Side-chain changes in an antibody Fv designed against UPF0310 protein AMK43_10190

The target was the bacterial UPF0310 protein AMK43_10190: MKYWMGTVSKEHVMIGVEGNFCQLCHGKSTPLKRMKKGDILIYYSPKISLNSDVKFQEITAIGKIKDENVYQFQMTENFIPYRRDVDYLKLNGKCTINELRNHPEWIKYAKQLRYGHFEISEDFFRFIYDLMK

The starting binder was an antibody Fv, comprising heavy-chain and light-chain variable domains: VH: EVQLVQSGAEVKKPGESLKISCKGSGYNFKFLSTGWVRQMPGKGLEWMGIIIVRLDFARYSPSFQGQVTISADKSITTAYLQWSSLKASDTAMYYCARNVPYIGLDYWGQGTLVTVSS VL: DIVMTQTPLSSPVTLGQPASISCRSSQSVEDDFGLNFLSWLQQRPGQPPRLLIYDGSKRLSGVPDRFSGSGAGTDFTLKISRVEAEDVGVYYCMQSFKEPFTFGGGTKVEIK

Modelled complex:
Amino acid sequence: MKYWMGTVSKEHVMIGVEGNFCQLCHGKSTPLKRMKKGDILIYYSPKISLNSDVKFQEITAIGKIKDENVYQFQMTENFIPYRRDVDYLKLNGKCTINELRNHPEWIKYAKQLRYGHFEISEDFFRFIYDLMK
Amino acid sequence: EVQLVQSGAEVKKPGESLKISCKGSGYNFKFLSTGWVRQMPGKGLEWMGIIIVRLDFARYSPSFQGQVTISADKSITTAYLQWSSLKASDTAMYYCARNVPYIGLDYWGQGTLVTVSS
Amino acid sequence: DIVMTQTPLSSPVTLGQPASISCRSSQSVEDDFGLNFLSWLQQRPGQPPRLLIYDGSKRLSGVPDRFSGSGAGTDFTLKISRVEAEDVGVYYCMQSFKEPFTFGGGTKVEIK
Repeated sequence: MKYWMGTVSKEHVMIGVEGNFCQLCHGKSTPLKRMKKGDILIYYSPKISLNSDVKFQEITAIGKIKDENVYQFQMTENFIPYRRDVDYLKLNGKCTINELRNHPEWIKYAKQLRYGHFEISEDFFRFIYDLMK
Repeated sequence: EVQLVQSGAEVKKPGESLKISCKGSGYNFKFLSTGWVRQMPGKGLEWMGIIIVRLDFARYSPSFQGQVTISADKSITTAYLQWSSLKASDTAMYYCARNVPYIGLDYWGQGTLVTVSS
Repeated sequence: DIVMTQTPLSSPVTLGQPASISCRSSQSVEDDFGLNFLSWLQQRPGQPPRLLIYDGSKRLSGVPDRFSGSGAGTDFTLKISRVEAEDVGVYYCMQSFKEPFTFGGGTKVEIK
């Protein structure tokens, strides 16, 4: 079981949570294919929307990769991103950048946010989950 | 078929209020943003702002912040542009447009001509 | 604000000949994944704008292949390989990388 962080705007996370899917790295297939059924995906949302400079800077969802199926979904005639289905957890708490900075590993993960999808440690996952459960 | 249909032309006096509409159809309105663009007579295009419908969250160009209100009613798939007190300088063509991630403003309304004169 | 500078302001072209329009941004509009938040719009006389090109070079479905876009970062070009009568109008570049989103000043393409 691996633990992953995705960098996705709050708007797009909410769309994915409603539809029980994930999209990563502008809809590319590669980050989806490297995850396995049962892996954990945590979303960090630096911005409220792709169409905005407004910072959000919070963990916005946690889910479990449901199956091995990577598929395309036609959102418009010209935008056909890859998706993978996710079982999202019900969350009652909050984890912002202020809390994330209290974990010693955050400094290295903050530098990786621009890559859009990267592996994190179980310890860092448990820290976030304990705040959001 | 994707369509954005705007409300009809308006002739107003300075100081009057106005709310114009943009109805989207043929797509999932709440999952895509809707932007507003001004074109003053004989001039270029100006981005006024956007409504992120899913979040009920509007963003404005600094030039229009406090001058207009952008909103949406997702139950009738309609975005709105609104003035509380029109000025003669608001005379322009106003377009709404659908915003698709990574693509941009791919479908545009027909425009609403607003004329403000004393 | 990111300033978008278009040249030329007017491009009179003989029917069937090429046209080339330049757009320069004051800052890069390319993200860390190589995606360019640069689009080209066409506005025919009396009509709303129409999207032609996105990501600097990708044609929207239904746009004729005589339209091509190129460039990255700060310098972009729209080319019309053989101008037709229906191509008359004003062409705008637009960046959607950073708020406020901004347009170039426009380039009028006309038949001489």

The site on the target combined a helical face, including Glu11, Met14, Ile15 and Glu18, with loops carrying His26, Ile48 to Val54, and Met75 to Phe79. Residues are numbered sequentially along each chain, not by an antibody convention. All structures, and all judgments of whether a change helped, harmed or preserved binding, were computed rather than measured.

In the first trial, heavy-chain Leu55Tyr presumably made the binder inferior to the starting design. Leu55, in CDR-H2, had packed against target Glu11, Met14 and Ile48. The variant could not be placed reliably on the target, so its contacts were unknown, but a large, rigid ring may have fitted this partly nonpolar patch poorly.

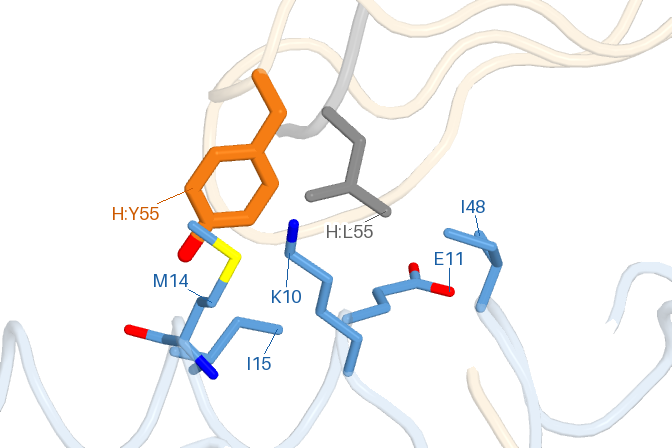
Heavy-chain Leu55Tyr is shown with the old side chain in gray, the new one in orange, and target residues, including Glu11, Met14 and Ile48, in blue. Dashes in these pictures mark polar contacts in a single prediction; some don't hold up in repeat predictions, and the text doesn't count them.

Following heavy-chain Leu55Arg in the second trial, the binder was predicted to bind more weakly. Again no dependable arrangement emerged. Both replacements were larger and more polar than leucine, suggesting that the patch around target Met14 and Ile48 preferred a compact aliphatic group.

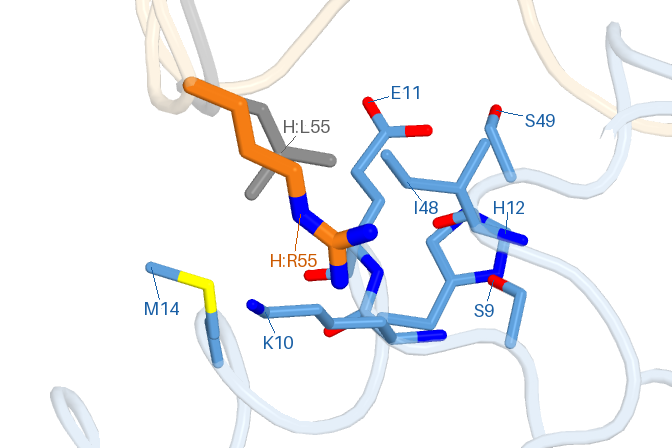
Heavy-chain Leu55Arg is overlaid on the earlier design's pose, near target Lys10, Glu11, Met14 and Ile48.

In simulations of the complex, the third trial's light-chain Asp32Met variant was predicted to bind less favorably than the starting design. Asp32, in CDR-L1, had rested against target Arg114. Methionine put a longer, uncharged chain there, but its placement was uncertain and the cause of the loss remained open.

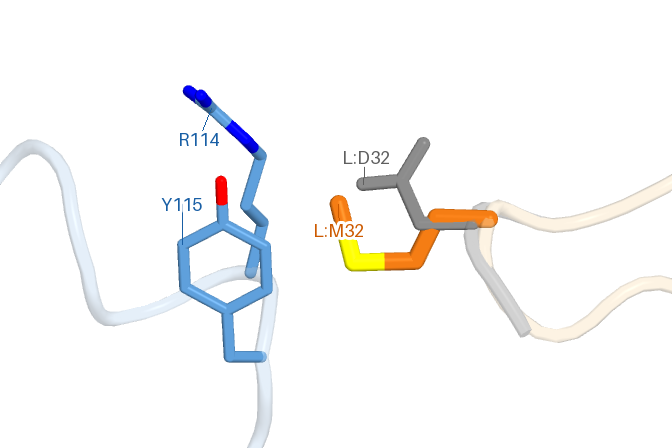
Light-chain Asp32Met is shown with target Arg114 and Tyr115.

The fourth trial, heavy-chain Ile103Leu, presumably gave an inferior binder. Ile103, in CDR-H3, had lain against target Asn78 and Phe79. No trustworthy model of the new contacts was obtained. Since the two residues are isomers, the position of the side-chain branch probably mattered, either for packing or for loop shape.

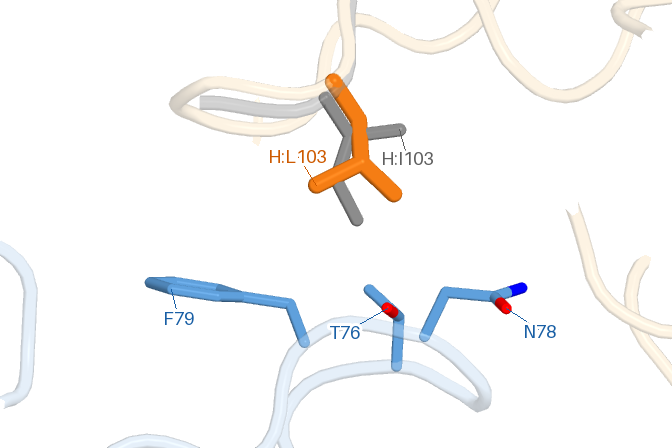
Heavy-chain Ile103Leu is shown with target Thr76, Asn78 and Phe79.

After heavy-chain Ile50Ala and light-chain Glu99Gly were made together in the fifth trial, predicted binding was weaker. Ile50, in CDR-H2, had touched target Asn51, while Glu99, in CDR-L3, had hydrogen-bonded to target Ser52 and Asp53. Both changes removed side-chain atoms facing the same target loop, and glycine may also have loosened CDR-L3. The variant's position was unresolved, and neither change could be blamed alone.

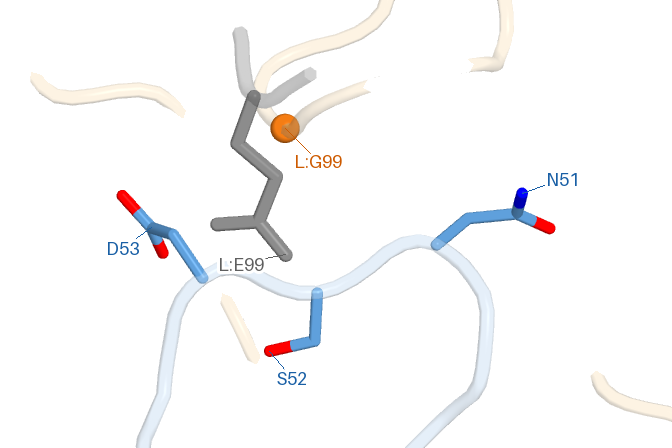
Light-chain Glu99Gly is shown with target Asn51, Ser52 and Asp53.

In the sixth trial, the heavy-chain Leu32Lys variant was computed to bind less favorably. Leu32, in CDR-H1, had only grazed target Thr76, and the variant lacked a reliable pose, so contacts did not explain the result. The leucine may have helped support its own loop.

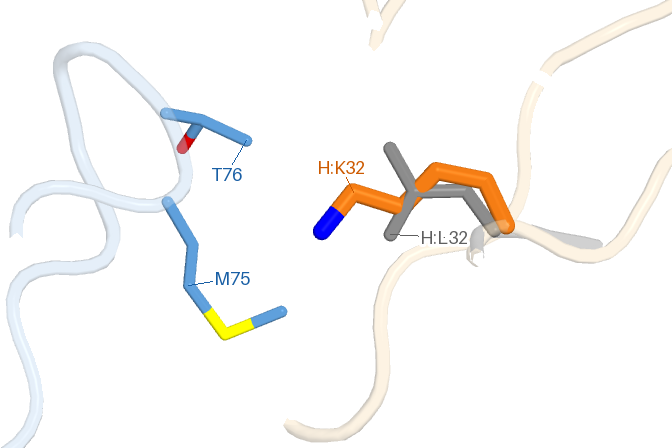
Heavy-chain Leu32Lys is overlaid on the earlier design's pose, near target Met75 and Thr76.

Heavy-chain Ile50Phe, the seventh trial, presumably left the binder inferior to the starting design, which remained the best design so far. An aromatic ring may have crowded the space where isoleucine met target Asn51, although the modelled complex was too uncertain to show this.

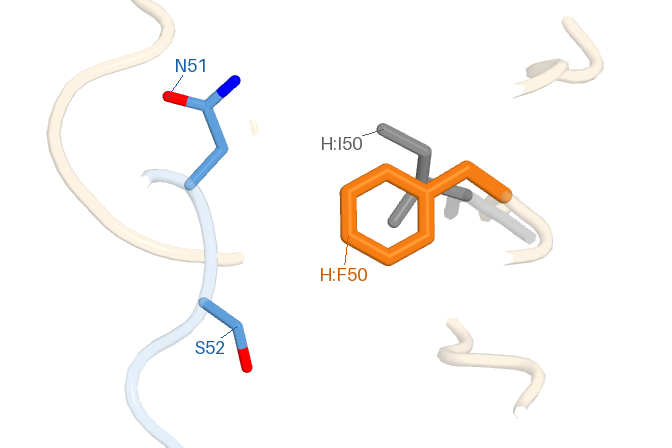
Heavy-chain Ile50Phe is shown with target Asn51 and Ser52.

Following heavy-chain Arg54Ile in the eighth trial, the binder was predicted to bind far more strongly. Arg54, in CDR-H2, had formed a salt bridge with target Glu18, whereas isoleucine packed against Glu11, Met14 and Ile15 on the target helix. An exposed salt bridge competes with water and often contributes little, so covering nonpolar surface was probably worth more. Elsewhere, light-chain Ser61 gained a hydrogen bond to target Asn78, light-chain Glu99 exchanged its hydrogen bond to target Ser52 for contact with Asn51, and light-chain Asp32 lost its packing against target Arg114. The change was carried forward.

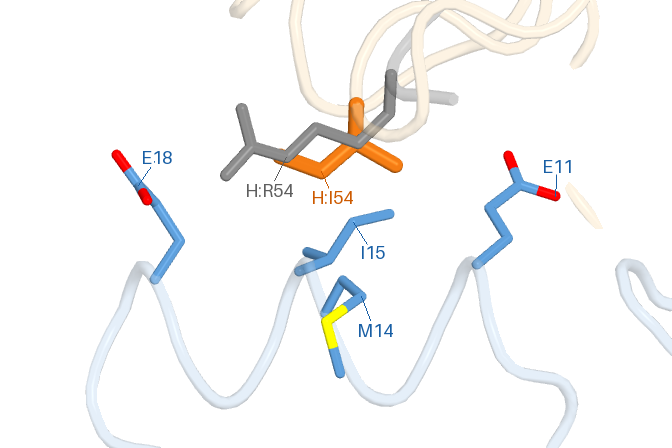
Heavy-chain Arg54Ile is shown with target Glu11, Met14, Ile15 and Glu18.

In simulations for the ninth trial, the heavy-chain Ile52Leu variant was predicted to bind more favorably than the best design so far. In that design Ile52, in CDR-H2, had packed only against target Glu11, while leucine reached Ser49 as well. Heavy-chain Phe31 also gained contact with target Phe21, and heavy-chain Ile54 with target Glu18. Moving the branch outward apparently let this region fit more closely, and the change was kept.

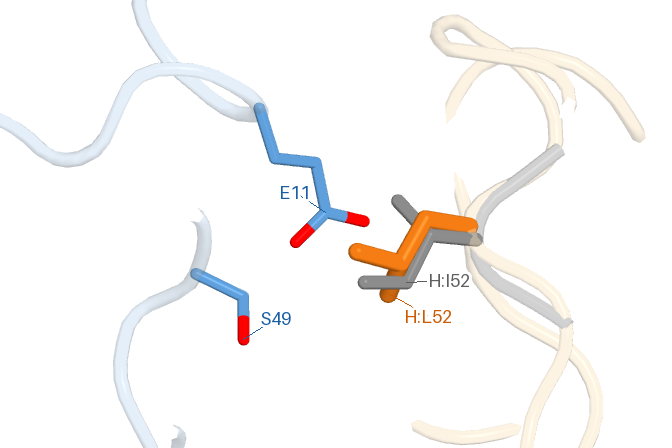
Heavy-chain Ile52Leu is shown with target Glu11 and Ser49.

In the tenth trial, light-chain Glu99Arg presumably made the binder far inferior to the best design so far. Glu99 had packed against target Asn51 and Ser52 and shared a backbone-to-backbone hydrogen bond with Asn51. Arginine gave these up for a hydrogen bond to target Ser49. The backbone of light-chain Phe97 gained a hydrogen bond to target Asn51, but light-chain Lys98 lost contact with target Asp53. The longer, positive side chain seemed to disturb the fit between the two loops, and glutamate was retained.

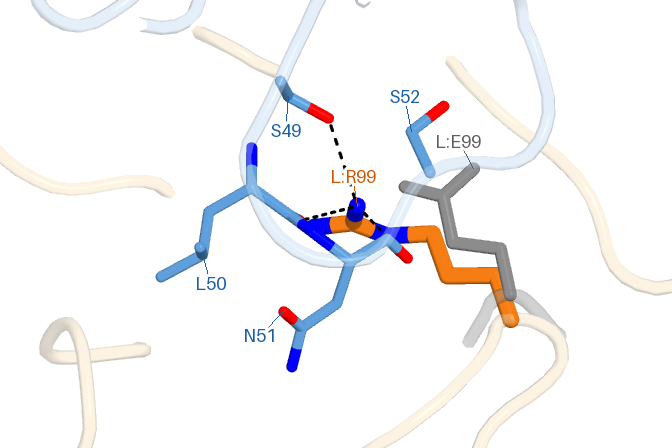
Light-chain Glu99Arg is shown with target Ser49, Leu50, Asn51 and Ser52.

After light-chain Asp32Ser, the eleventh trial, the binder was expected to bind about as strongly as before. Asp32 by now only brushed target Arg114, and serine made no lasting contact. The charge therefore appeared dispensable in this design, although the earlier methionine result cautioned against treating the position as free. Aspartate stayed.

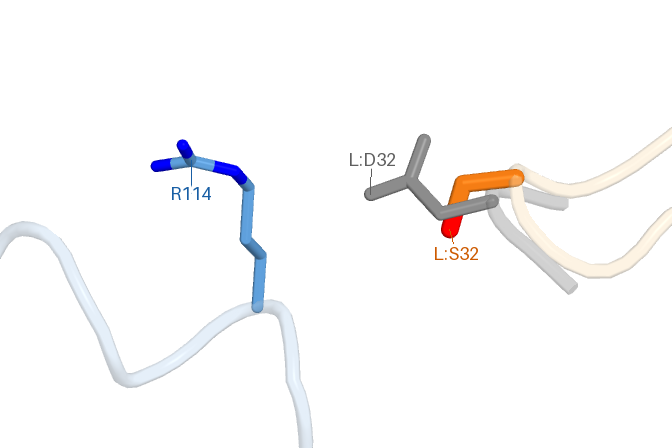
Light-chain Asp32Ser is shown with target Arg114.

In the twelfth trial, the light-chain Asp31Asn variant was computed to bind about as favorably as the best design so far. This CDR-L1 aspartate had hydrogen-bonded to target His26 at the start but now scarcely reached it, and asparagine did no more. So marginal a contact probably depended little on charge. The change was not kept.

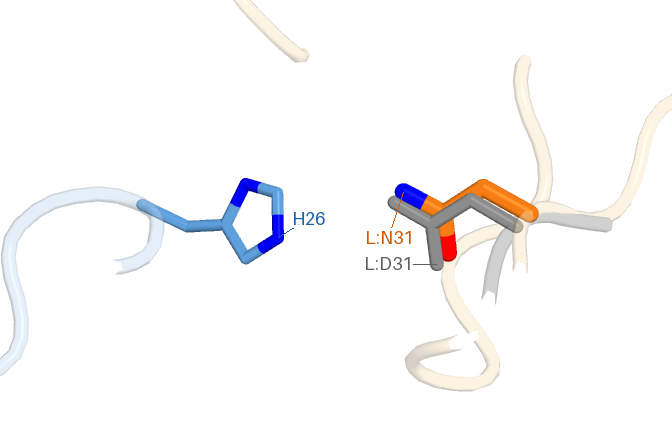
Light-chain Asp31Asn is shown with target His26.

The thirteenth trial combined light-chain Phe33Asp and Phe97Leu, which presumably made the binder superior to the best design so far. Phe33, in CDR-L1, had lain against target His26 and Tyr115. Aspartate lost Tyr115 but kept the His26 contact and added a hydrogen bond to it, a natural pairing for a carboxylate and a histidine. Position 97, in CDR-L3, only grazed target Asn51 with either residue. Light-chain Tyr54 and Ser61 gained contacts with target Asn78 and Glu77, respectively, while light-chain Lys98 lost target Asp53. The new hydrogen bond was a plausible contributor, but neither change was tested alone. Both were carried forward.

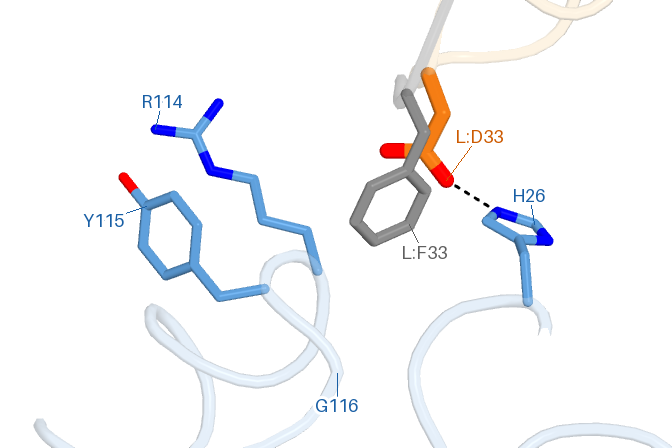
Light-chain Phe33Asp is shown with target His26, Arg114, Tyr115 and Gly116.

Following light-chain Ser61Lys in the fourteenth trial, predicted binding was about as strong as before. Ser61, in CDR-L2, had touched target Glu77 and hydrogen-bonded to Asn78, whereas lysine only skimmed both. Either those contacts were worth little or attraction to Glu77 may have offset their loss. Serine was retained.

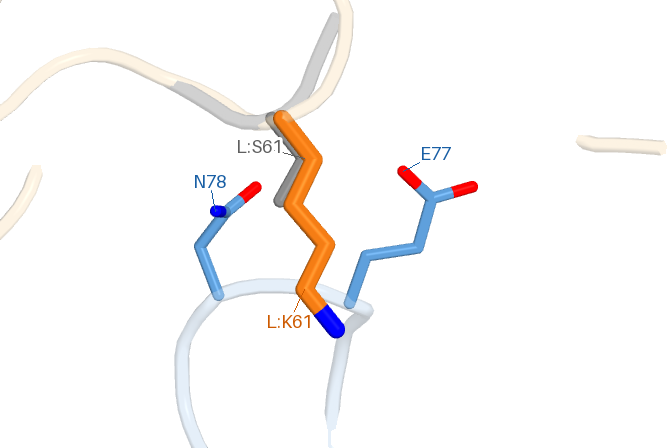
Light-chain Ser61Lys is shown with target Glu77 and Asn78.

In simulations for the fifteenth trial, the heavy-chain Arg59Ser variant was predicted to bind about as favorably as the best design so far. Arg59, in CDR-H2, had made a hydrogen bond to target Ser52, a salt bridge with Asp53 and contact with Val54. Serine held none of these, and light-chain Tyr54 and Glu99 lost their packing against target Asn78 and Ser52, respectively. The contacts did not explain the unchanged result, though the cost of ordering and desolvating arginine may have cancelled its benefits. The change was not kept.

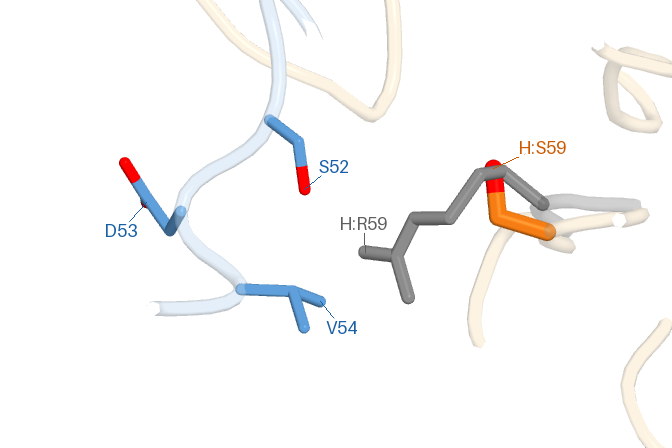
Heavy-chain Arg59Ser is shown with target Ser52, Asp53 and Val54.

The best design overall came from the thirteenth trial and was predicted to bind far better than the start, with a confidently modelled interface. It carried heavy-chain Ile52Leu and Arg54Ile and light-chain Phe33Asp and Phe97Leu: VH: EVQLVQSGAEVKKPGESLKISCKGSGYNFKFLSTGWVRQMPGKGLEWMGIILVILDFARYSPSFQGQVTISADKSITTAYLQWSSLKASDTAMYYCARNVPYIGLDYWGQGTLVTVSS VL: DIVMTQTPLSSPVTLGQPASISCRSSQSVEDDDGLNFLSWLQQRPGQPPRLLIYDGSKRLSGVPDRFSGSGAGTDFTLKISRVEAEDVGVYYCMQSLKEPFTFGGGTKVEIK

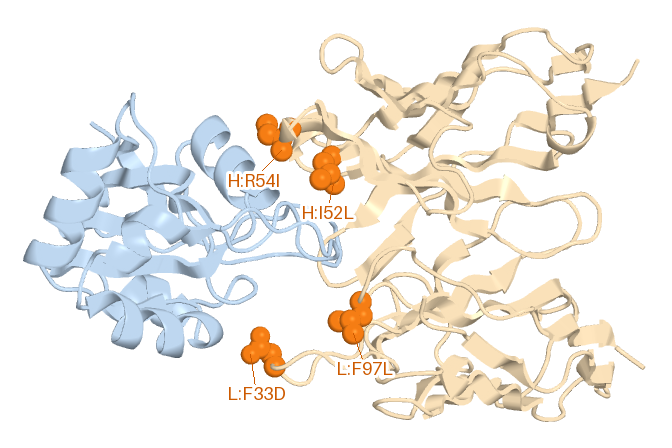
The whole final complex is shown with the target in pale blue, the binder in pale orange, and the side chains that differ from the start as orange spheres.

The predictions favored medium-sized aliphatic side chains against the target helix around Glu11, Met14 and Ile15, namely heavy-chain Leu52, Ile54 and Leu55. Shape mattered as well as hydrophobicity, since leucine was preferred at heavy-chain position 52 but isoleucine at 103, where CDR-H3 covered target Asn78 and Phe79. The favored design also kept heavy-chain Leu32 and Ile50, held target Asn51 and Ser52 with light-chain Glu99, and offered target His26 a hydrogen-bonding partner in light-chain Asp33, tested only together with Leu97. Light-chain positions 31, 32 and 61 and heavy-chain position 59 tolerated the polar replacements tried. The predictions argued against arginine at heavy-chain 54, the bulkier residues tried at heavy-chain 50 and 55, lysine at heavy-chain 32, methionine at light-chain 32 and, strongly, arginine at light-chain 99.